The starting design is a 64-residue minibinder that sits against a UspA-related nucleotide-binding protein from Halobacteria, with its third strand along the edge of the target's sheet and its helix beside a target helix.

Target: MFNRILLPTDGTDAMQTVIDHVVDIATRRDAVVHILYVVDDRAFLTLQDGMKADVIAELETEGEATLETTTRLFHDSDITTTTALRKGDPADEIISYATEADIDLITMGTRRSDYTENLVGSVSQSIVARADIPVLTTNLTHDDDS

Starting binder: HFPGIPVTIKYIDEGERVRVIIRMSDENVDLTMFFKTLKDDVDGIKEKIEIMLELLLDIIESNQ

Every structure here is computed, and each effect comes from a model's rating of the interface, with nothing measured. Binder residues Asn28, Asp30 and Thr32 form backbone hydrogen bonds with target Asn139, Thr137 and Val135. On the binder's helix, Ile51 and Leu55 lean on target Phe2, Leu55 and Ile59 cover target Ile25, and Asp58 and Glu61 form salt bridges with target Arg29 and Arg28. Each round mutates the reference, the best binder so far.

Round 1 tries R19Q/L31K/M33S/N63G, which is predicted to bind more weakly. In the reference, binder Leu31 and Met33 rest on target Leu136 and Pro134, while Arg19 and Asn63 only graze the target. The variant cannot be placed reliably, so its contacts are unknown. Turning hydrophobic strand residues polar is a plausible cause, though no mutation is isolated.

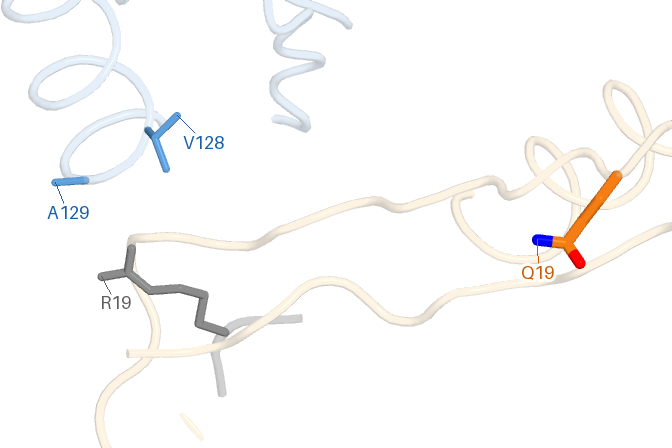
R19Q near target Val128 and Ala129, with the variant laid onto the earlier pose; the old side chain is gray, the new one orange and the target's residues blue. The close-ups each come from a single predicted structure, whose polar contacts are dashed; only those that persist from model to model count as bonds in the text.

Round 2 makes I51E, and predicted affinity is much higher. The isoleucine lay against target Phe2, whereas the glutamate only brushes Met1 and Phe2, so local contacts do not explain the gain. The pose shifts, however. Binder Asp30 changes its backbone partner from target Thr137 to Asn139, and binder Arg17 gains a salt bridge with target Asp132. Giving up a hydrophobic contact may let the strands settle into a better register. This becomes the reference.

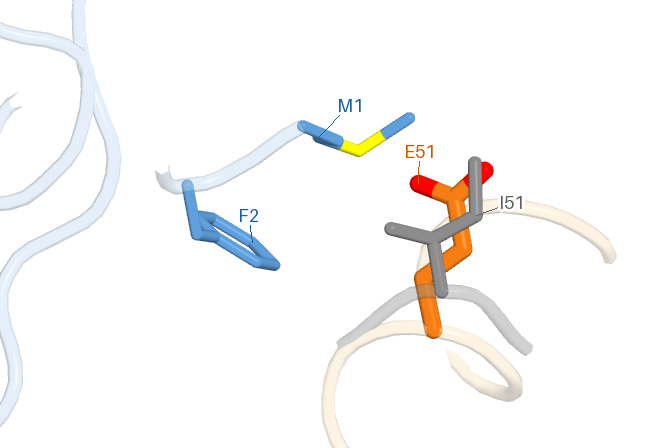
I51E beside target Met1 and Phe2.

In round 3, R19L/F34Y is predicted to bind more tightly. Leu19, on the binder's second strand, has less contact with target Val128 than the arginine had. Tyr34 does what the phenylalanine did, lying against target Val128, Val135 and Thr137 and pairing its backbone with Val135. Removing a charge beside this largely nonpolar patch may help, but the contacts do not settle it. Both mutations are carried forward.

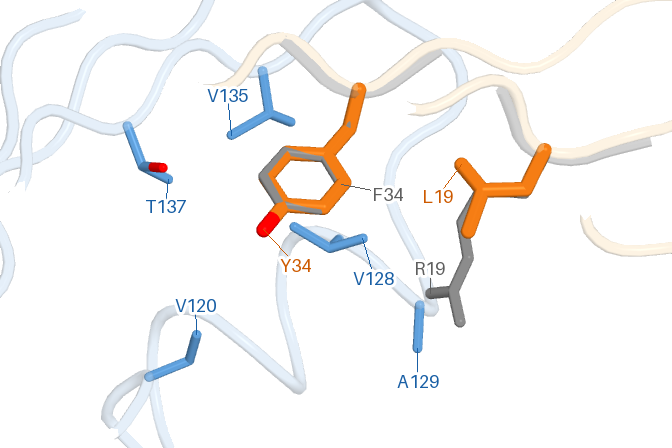
F34Y and R19L with target Val120, Val128, Ala129, Val135 and Thr137.

Round 4 brings H1N/P6D/K10R/S62A, a set predicted to be helpful. Binder positions 1 and 6 have no stable target contact before or after. On the first strand, Arg10 forms a salt bridge with target Asp114 and a hydrogen bond with Thr116, where the lysine held nothing steadily. Binder Ile12, Leu19 and Tyr34 also pick up target Tyr115. Ala62, meanwhile, gives up the serine's hydrogen bonds to target Asp24 and Arg28. The new hold on the target's loop could account for the gain, but credit belongs to the whole set, which enters the reference.

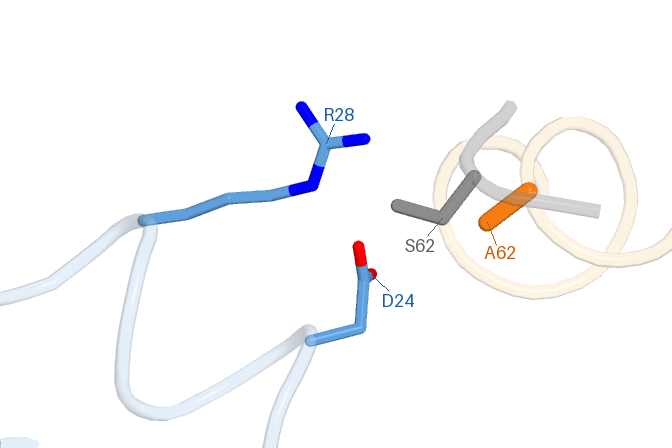
S62A next to target Asp24 and Arg28.

With R10T/V29L/Y34M/K36A in round 5, predicted affinity is lower. Thr10 loses the arginine's links to the target loop. Met34 keeps the backbone pairing and target Val128, but not the ring's side-chain contacts with Tyr115, Val135 and Thr137. Ala36 touches Val128 but cannot replace the lysine's hydrogen bonds to the backbone of target Ala129 and Ala131. Binder position 29 skims target His21 either way. The pose shifts, and any of these losses could contribute. The reference stays.

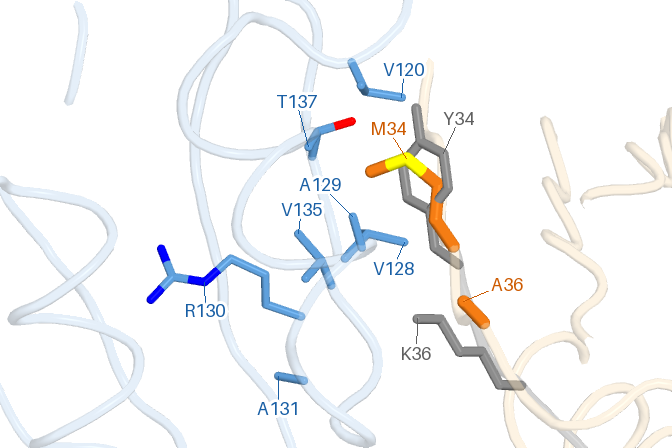
Y34M and K36A among target Val120, Val128, Ala129, Arg130, Ala131, Val135 and Thr137.

Round 6 tests K36R/L53K, which is predicted to be harmless, with no gain to keep. Arg36 preserves the hydrogen bonds to the backbone of target Ala129 and Ala131 and adds Val128. Carbonyls exposed at the end of a helix, as here, suit either positive side chain. Binder position 53 has no lasting target contact as leucine or lysine.

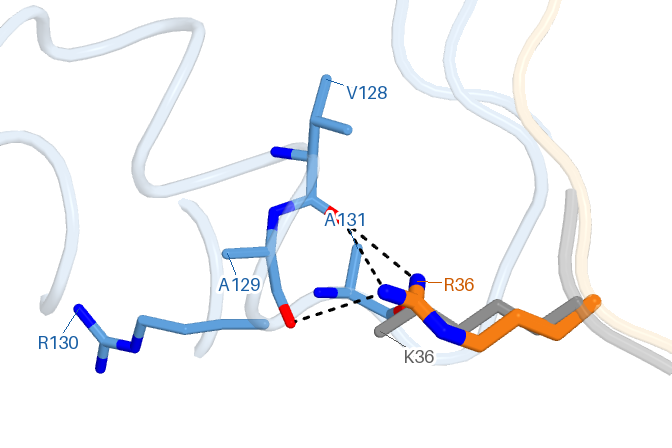
K36R facing target Val128, Ala129, Arg130 and Ala131.

Round 7 takes K36R alone, and predicted affinity is again about the same. The arginine reaches the same target backbone, suggesting that lysine already does this job well enough, and Lys36 stays. In both rounds, binder Arg10 loses its salt bridge to target Asp114, and Ile12 and Leu19 lose target Tyr115. These loop contacts can apparently lapse at little cost.

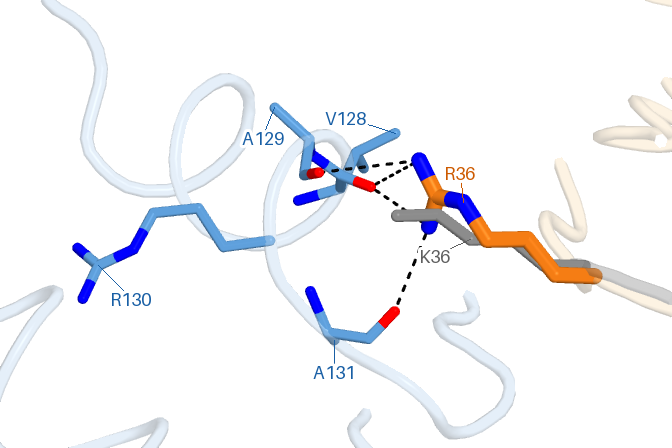
K36R on its own, with target Val128, Ala129, Arg130 and Ala131.

The round 8 variant, R10Q/L19F/L55R/A62G, is predicted to bind more weakly and is dropped. Gln10 only grazes target Thr116, and Phe19 meets target Val128 instead of Tyr115. Arg55 keeps target Phe2 but leaves Ile25, and brings its positive charge close to target Arg29. Gly62 stays near target Asp24, though glycine tends to loosen a helix. Charge repulsion at a formerly hydrophobic contact is a likely contributor.

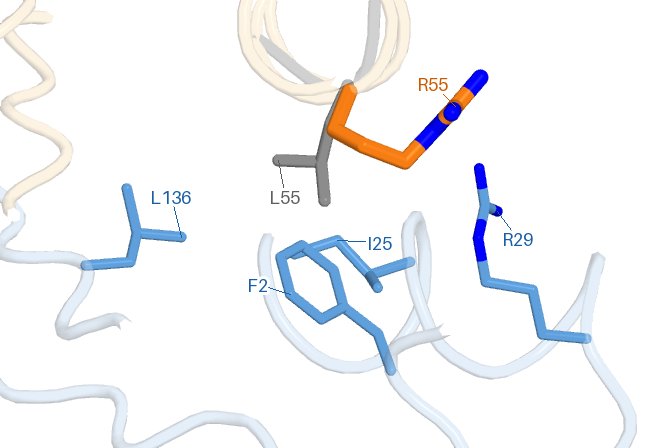
L55R among target Phe2, Ile25, Arg29 and Leu136.

Round 9 introduces R17S/F35Y, with little change in predicted affinity. Ser17 gives up the salt bridge with target Asp132, while Tyr35 keeps the phenylalanine's contact with target Pro134 and adds Ile133. The pose shifts, and binder Leu31 gains target Leu136. Either the salt bridge matters little or the gains offset it. Neither mutation is kept.

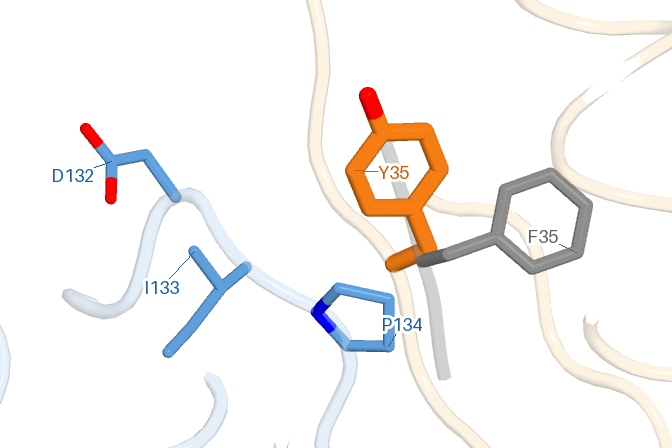
F35Y beside target Asp132, Ile133 and Pro134.

In round 10, Y34R/F35D is predicted to bind far more weakly. Arg34 leaves the tyrosine's nonpolar patch and its backbone pairing with target Val135, and instead touches and hydrogen-bonds to target Ala129. Asp35 loses target Pro134, and the binder takes a different pose. Charged side chains appear to be poor replacements for the rings that seat this strand, so the rings remain.

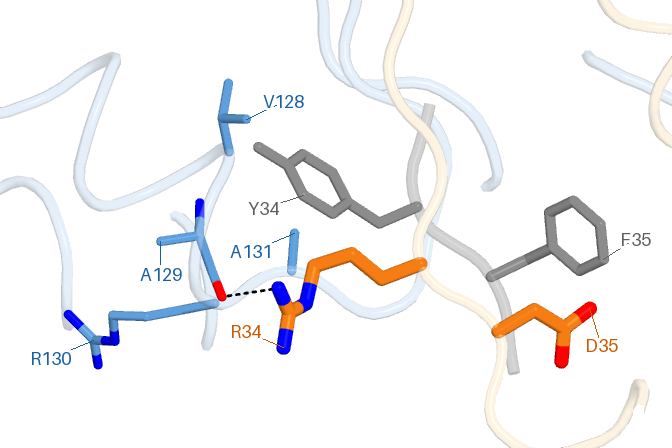
Y34R and F35D near target Val128, Ala129, Arg130 and Ala131, with the old binder laid onto the new pose.

Round 11 reverses a charge on the binder's helix with E47K, which is predicted to be neutral. Neither side chain engages the target steadily, probably explaining the indifference. Glu47 stays.

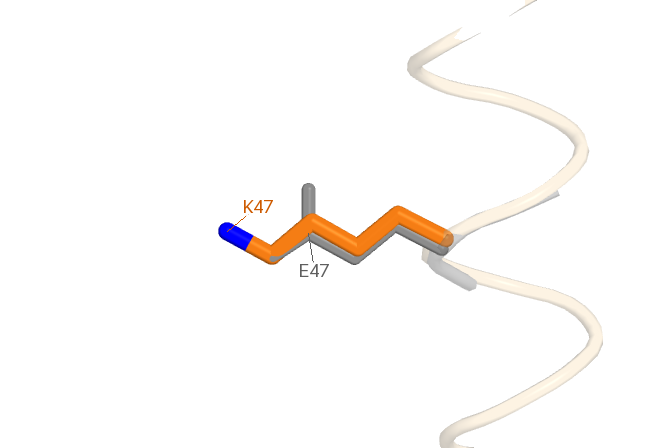
E47K, with no target residue close enough to be drawn.

L56M, in round 12, leaves predicted affinity essentially unchanged. Leucine and methionine both just reach target Leu136 from the binder's helix, and their similar size and hydrophobicity seem to make them interchangeable. The reference keeps leucine.

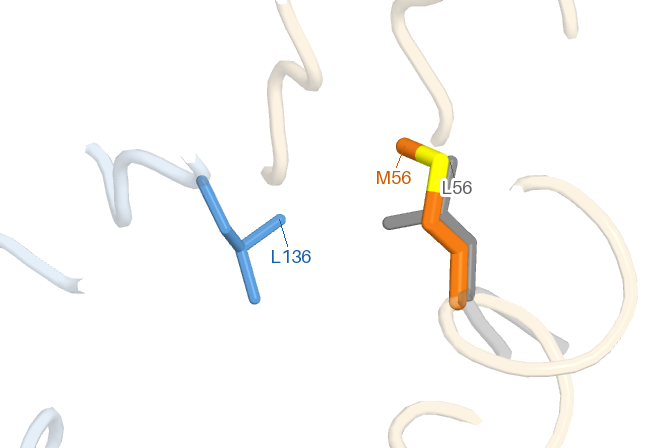
L56M near target Leu136.

Round 13 combines L55V/L56K, and the pair is predicted to be harmful. The shorter Val55 loses target Phe2 and Ile25 and lies against Arg29 instead. Lys56 leaves target Leu136 for glancing contacts with Asp24, Ile25 and Arg28. As in round 8, losing the contact between position 55 and target Ile25 accompanies a setback, although a charge at position 56 could also disturb the helix's packing. Both leucines are retained.

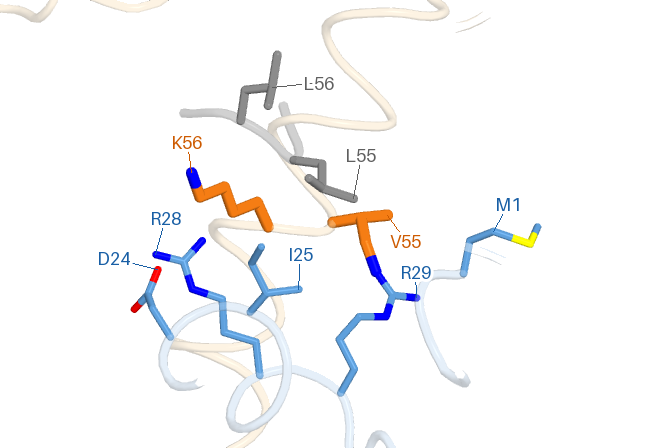
L55V and L56K with target Met1, Asp24, Ile25, Arg28 and Arg29, the old binder laid onto the new pose.

For K39R in round 14, predicted affinity is about level. This binder loop position makes no steady target contact with either residue, and the swap preserves its charge. The reference is unchanged.

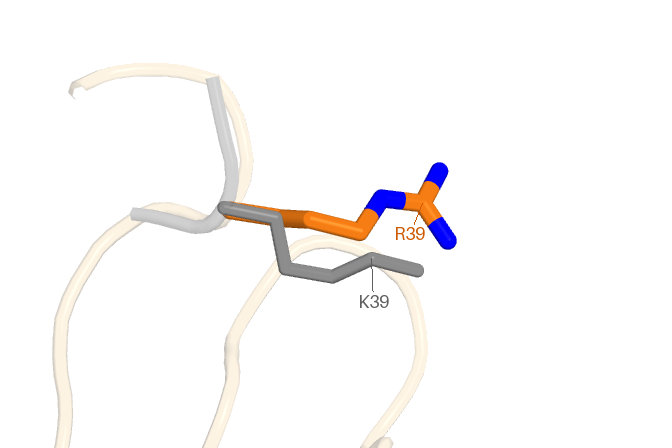
K39R, with no target residue near enough to be drawn.

Round 15 tries D58E, which is predicted to bind about as tightly. The longer glutamate keeps the salt bridge with target Arg28 and adds Arg29, but also approaches the negative target Asp24. Attraction and repulsion may cancel, and Asp58 stays.

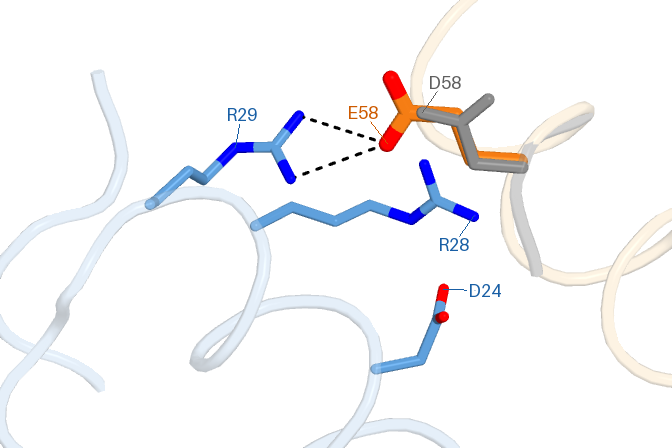
D58E among target Asp24, Arg28 and Arg29.

Round 16 makes L19I/T32N, and predicted affinity is much lower. Ile19 leaves target Tyr115 and only brushes Val128, and binder Ile12 and Ile21 lose Tyr115 too. Asn32 keeps the backbone pairing with target Thr137 and even adds a hydrogen bond to it. The contacts do not explain so large a drop. Asparagine favors strands less than threonine does, which may weaken the paired edge. The pair is discarded.

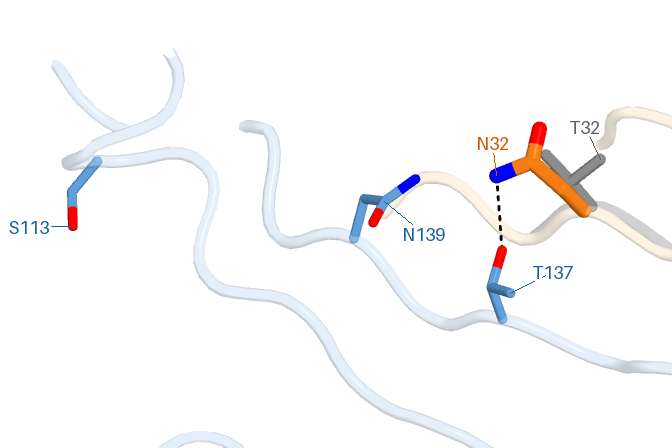
T32N with target Ser113, Thr137 and Asn139.

In round 17, D30L is predicted to make little difference and is not adopted. Leucine loses the aspartate's side-chain contacts with target Asn139 but preserves the backbone pairing, while binder Glu27 and Asn28 gain hydrogen bonds to target Thr141. The backbone seems to be what counts here.

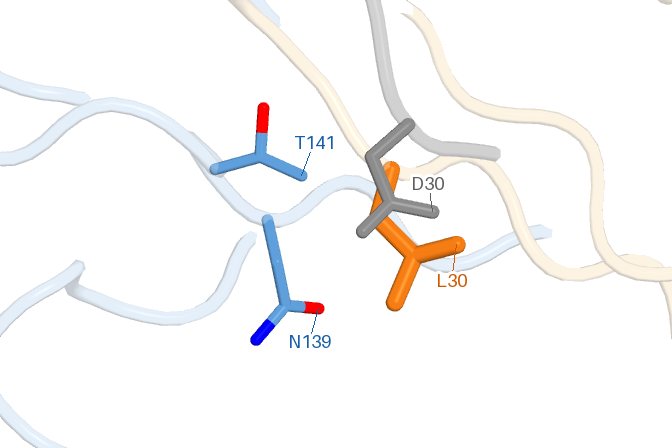
D30L beside target Asn139 and Thr141.

Round 18 applies T32N/K36R/E50D/D58N, predicted to bind more weakly. Asn32 still pairs with target Thr137, Arg36 holds target Ala129 but not Ala131, and binder position 50 remains out of steady contact. The uncharged Asn58 touches target Arg28 without a salt bridge. K36R was neutral alone, so suspicion falls more on that lost charge and on T32N, shared with round 16. None is kept.

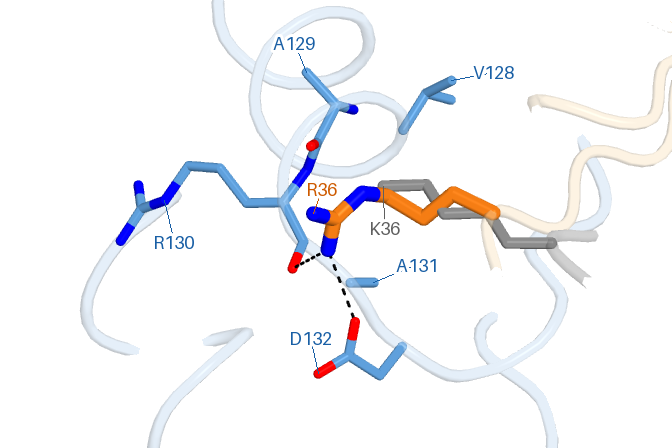
K36R near target Val128, Ala129, Arg130, Ala131 and Asp132.

Round 19 makes I59P, which is predicted to be very harmful. The isoleucine lay against target His21 and Ile25, whereas proline holds no stable contact. Proline also lacks the backbone NH that a helix needs, so it probably distorts the binder as well as removing a hydrophobic contact. Ile59 stays.

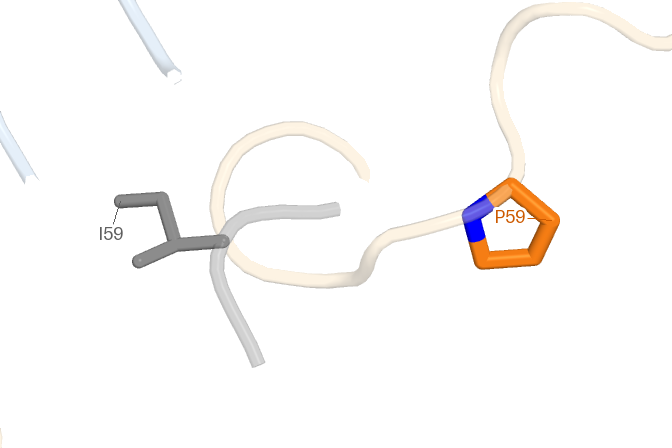
I59P with the old binder laid onto the new pose and no target residue close enough to be drawn.

The best design overall is the round 4 reference, H1N/P6D/K10R/R19L/F34Y/I51E/S62A relative to the start. It is predicted to bind far more tightly than the starting binder, with a confidently modelled interface.

Final binder: NFPGIDVTIRYIDEGERVLVIIRMSDENVDLTMYFKTLKDDVDGIKEKIEEMLELLLDIIEANQ

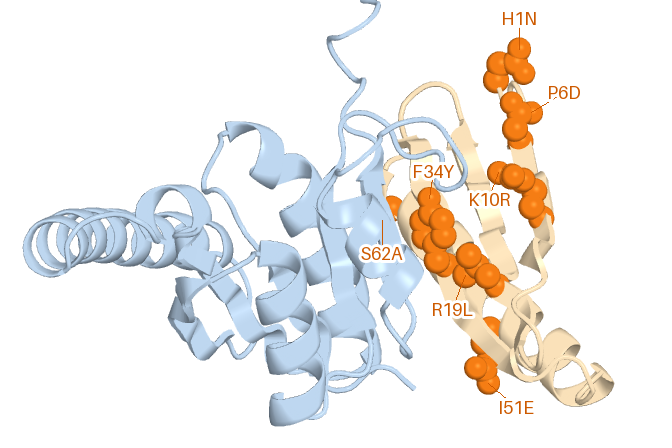
The final complex, with the target pale blue, the binder pale orange and the side chains that differ from the start as orange spheres.

The predictions favor a binder that extends the target's sheet, pairing the backbones of binder positions 30, 32 and 34 with target Asn139, Thr137 and Val135. Position 30 accepts aspartate or leucine, while 32 appears to prefer threonine to asparagine. The strand's side chains are best kept hydrophobic at 31 and 33, facing target His21, Leu105 and Leu136, and aromatic at 34 and 35, against target Val128 and Pro134. Lysine or arginine at 36 suits the backbone of target Ala129 and Ala131.

On the binder's helix, the predictions favor leucine at 55 and isoleucine at 59 over target Phe2, His21 and Ile25, an acid at 58 for target Arg28, and glutamate rather than isoleucine at 51, the only gain traced to a single mutation. Binder Arg10 and Leu19 belong to helpful sets, but their contacts with target Asp114 and Tyr115 often vanish without penalty and look secondary. The changes to avoid are proline at 59 and, judging from combined mutations, polar or charged residues at 31 and 33 to 35, asparagine at 32, and a shorter or positive side chain at 55.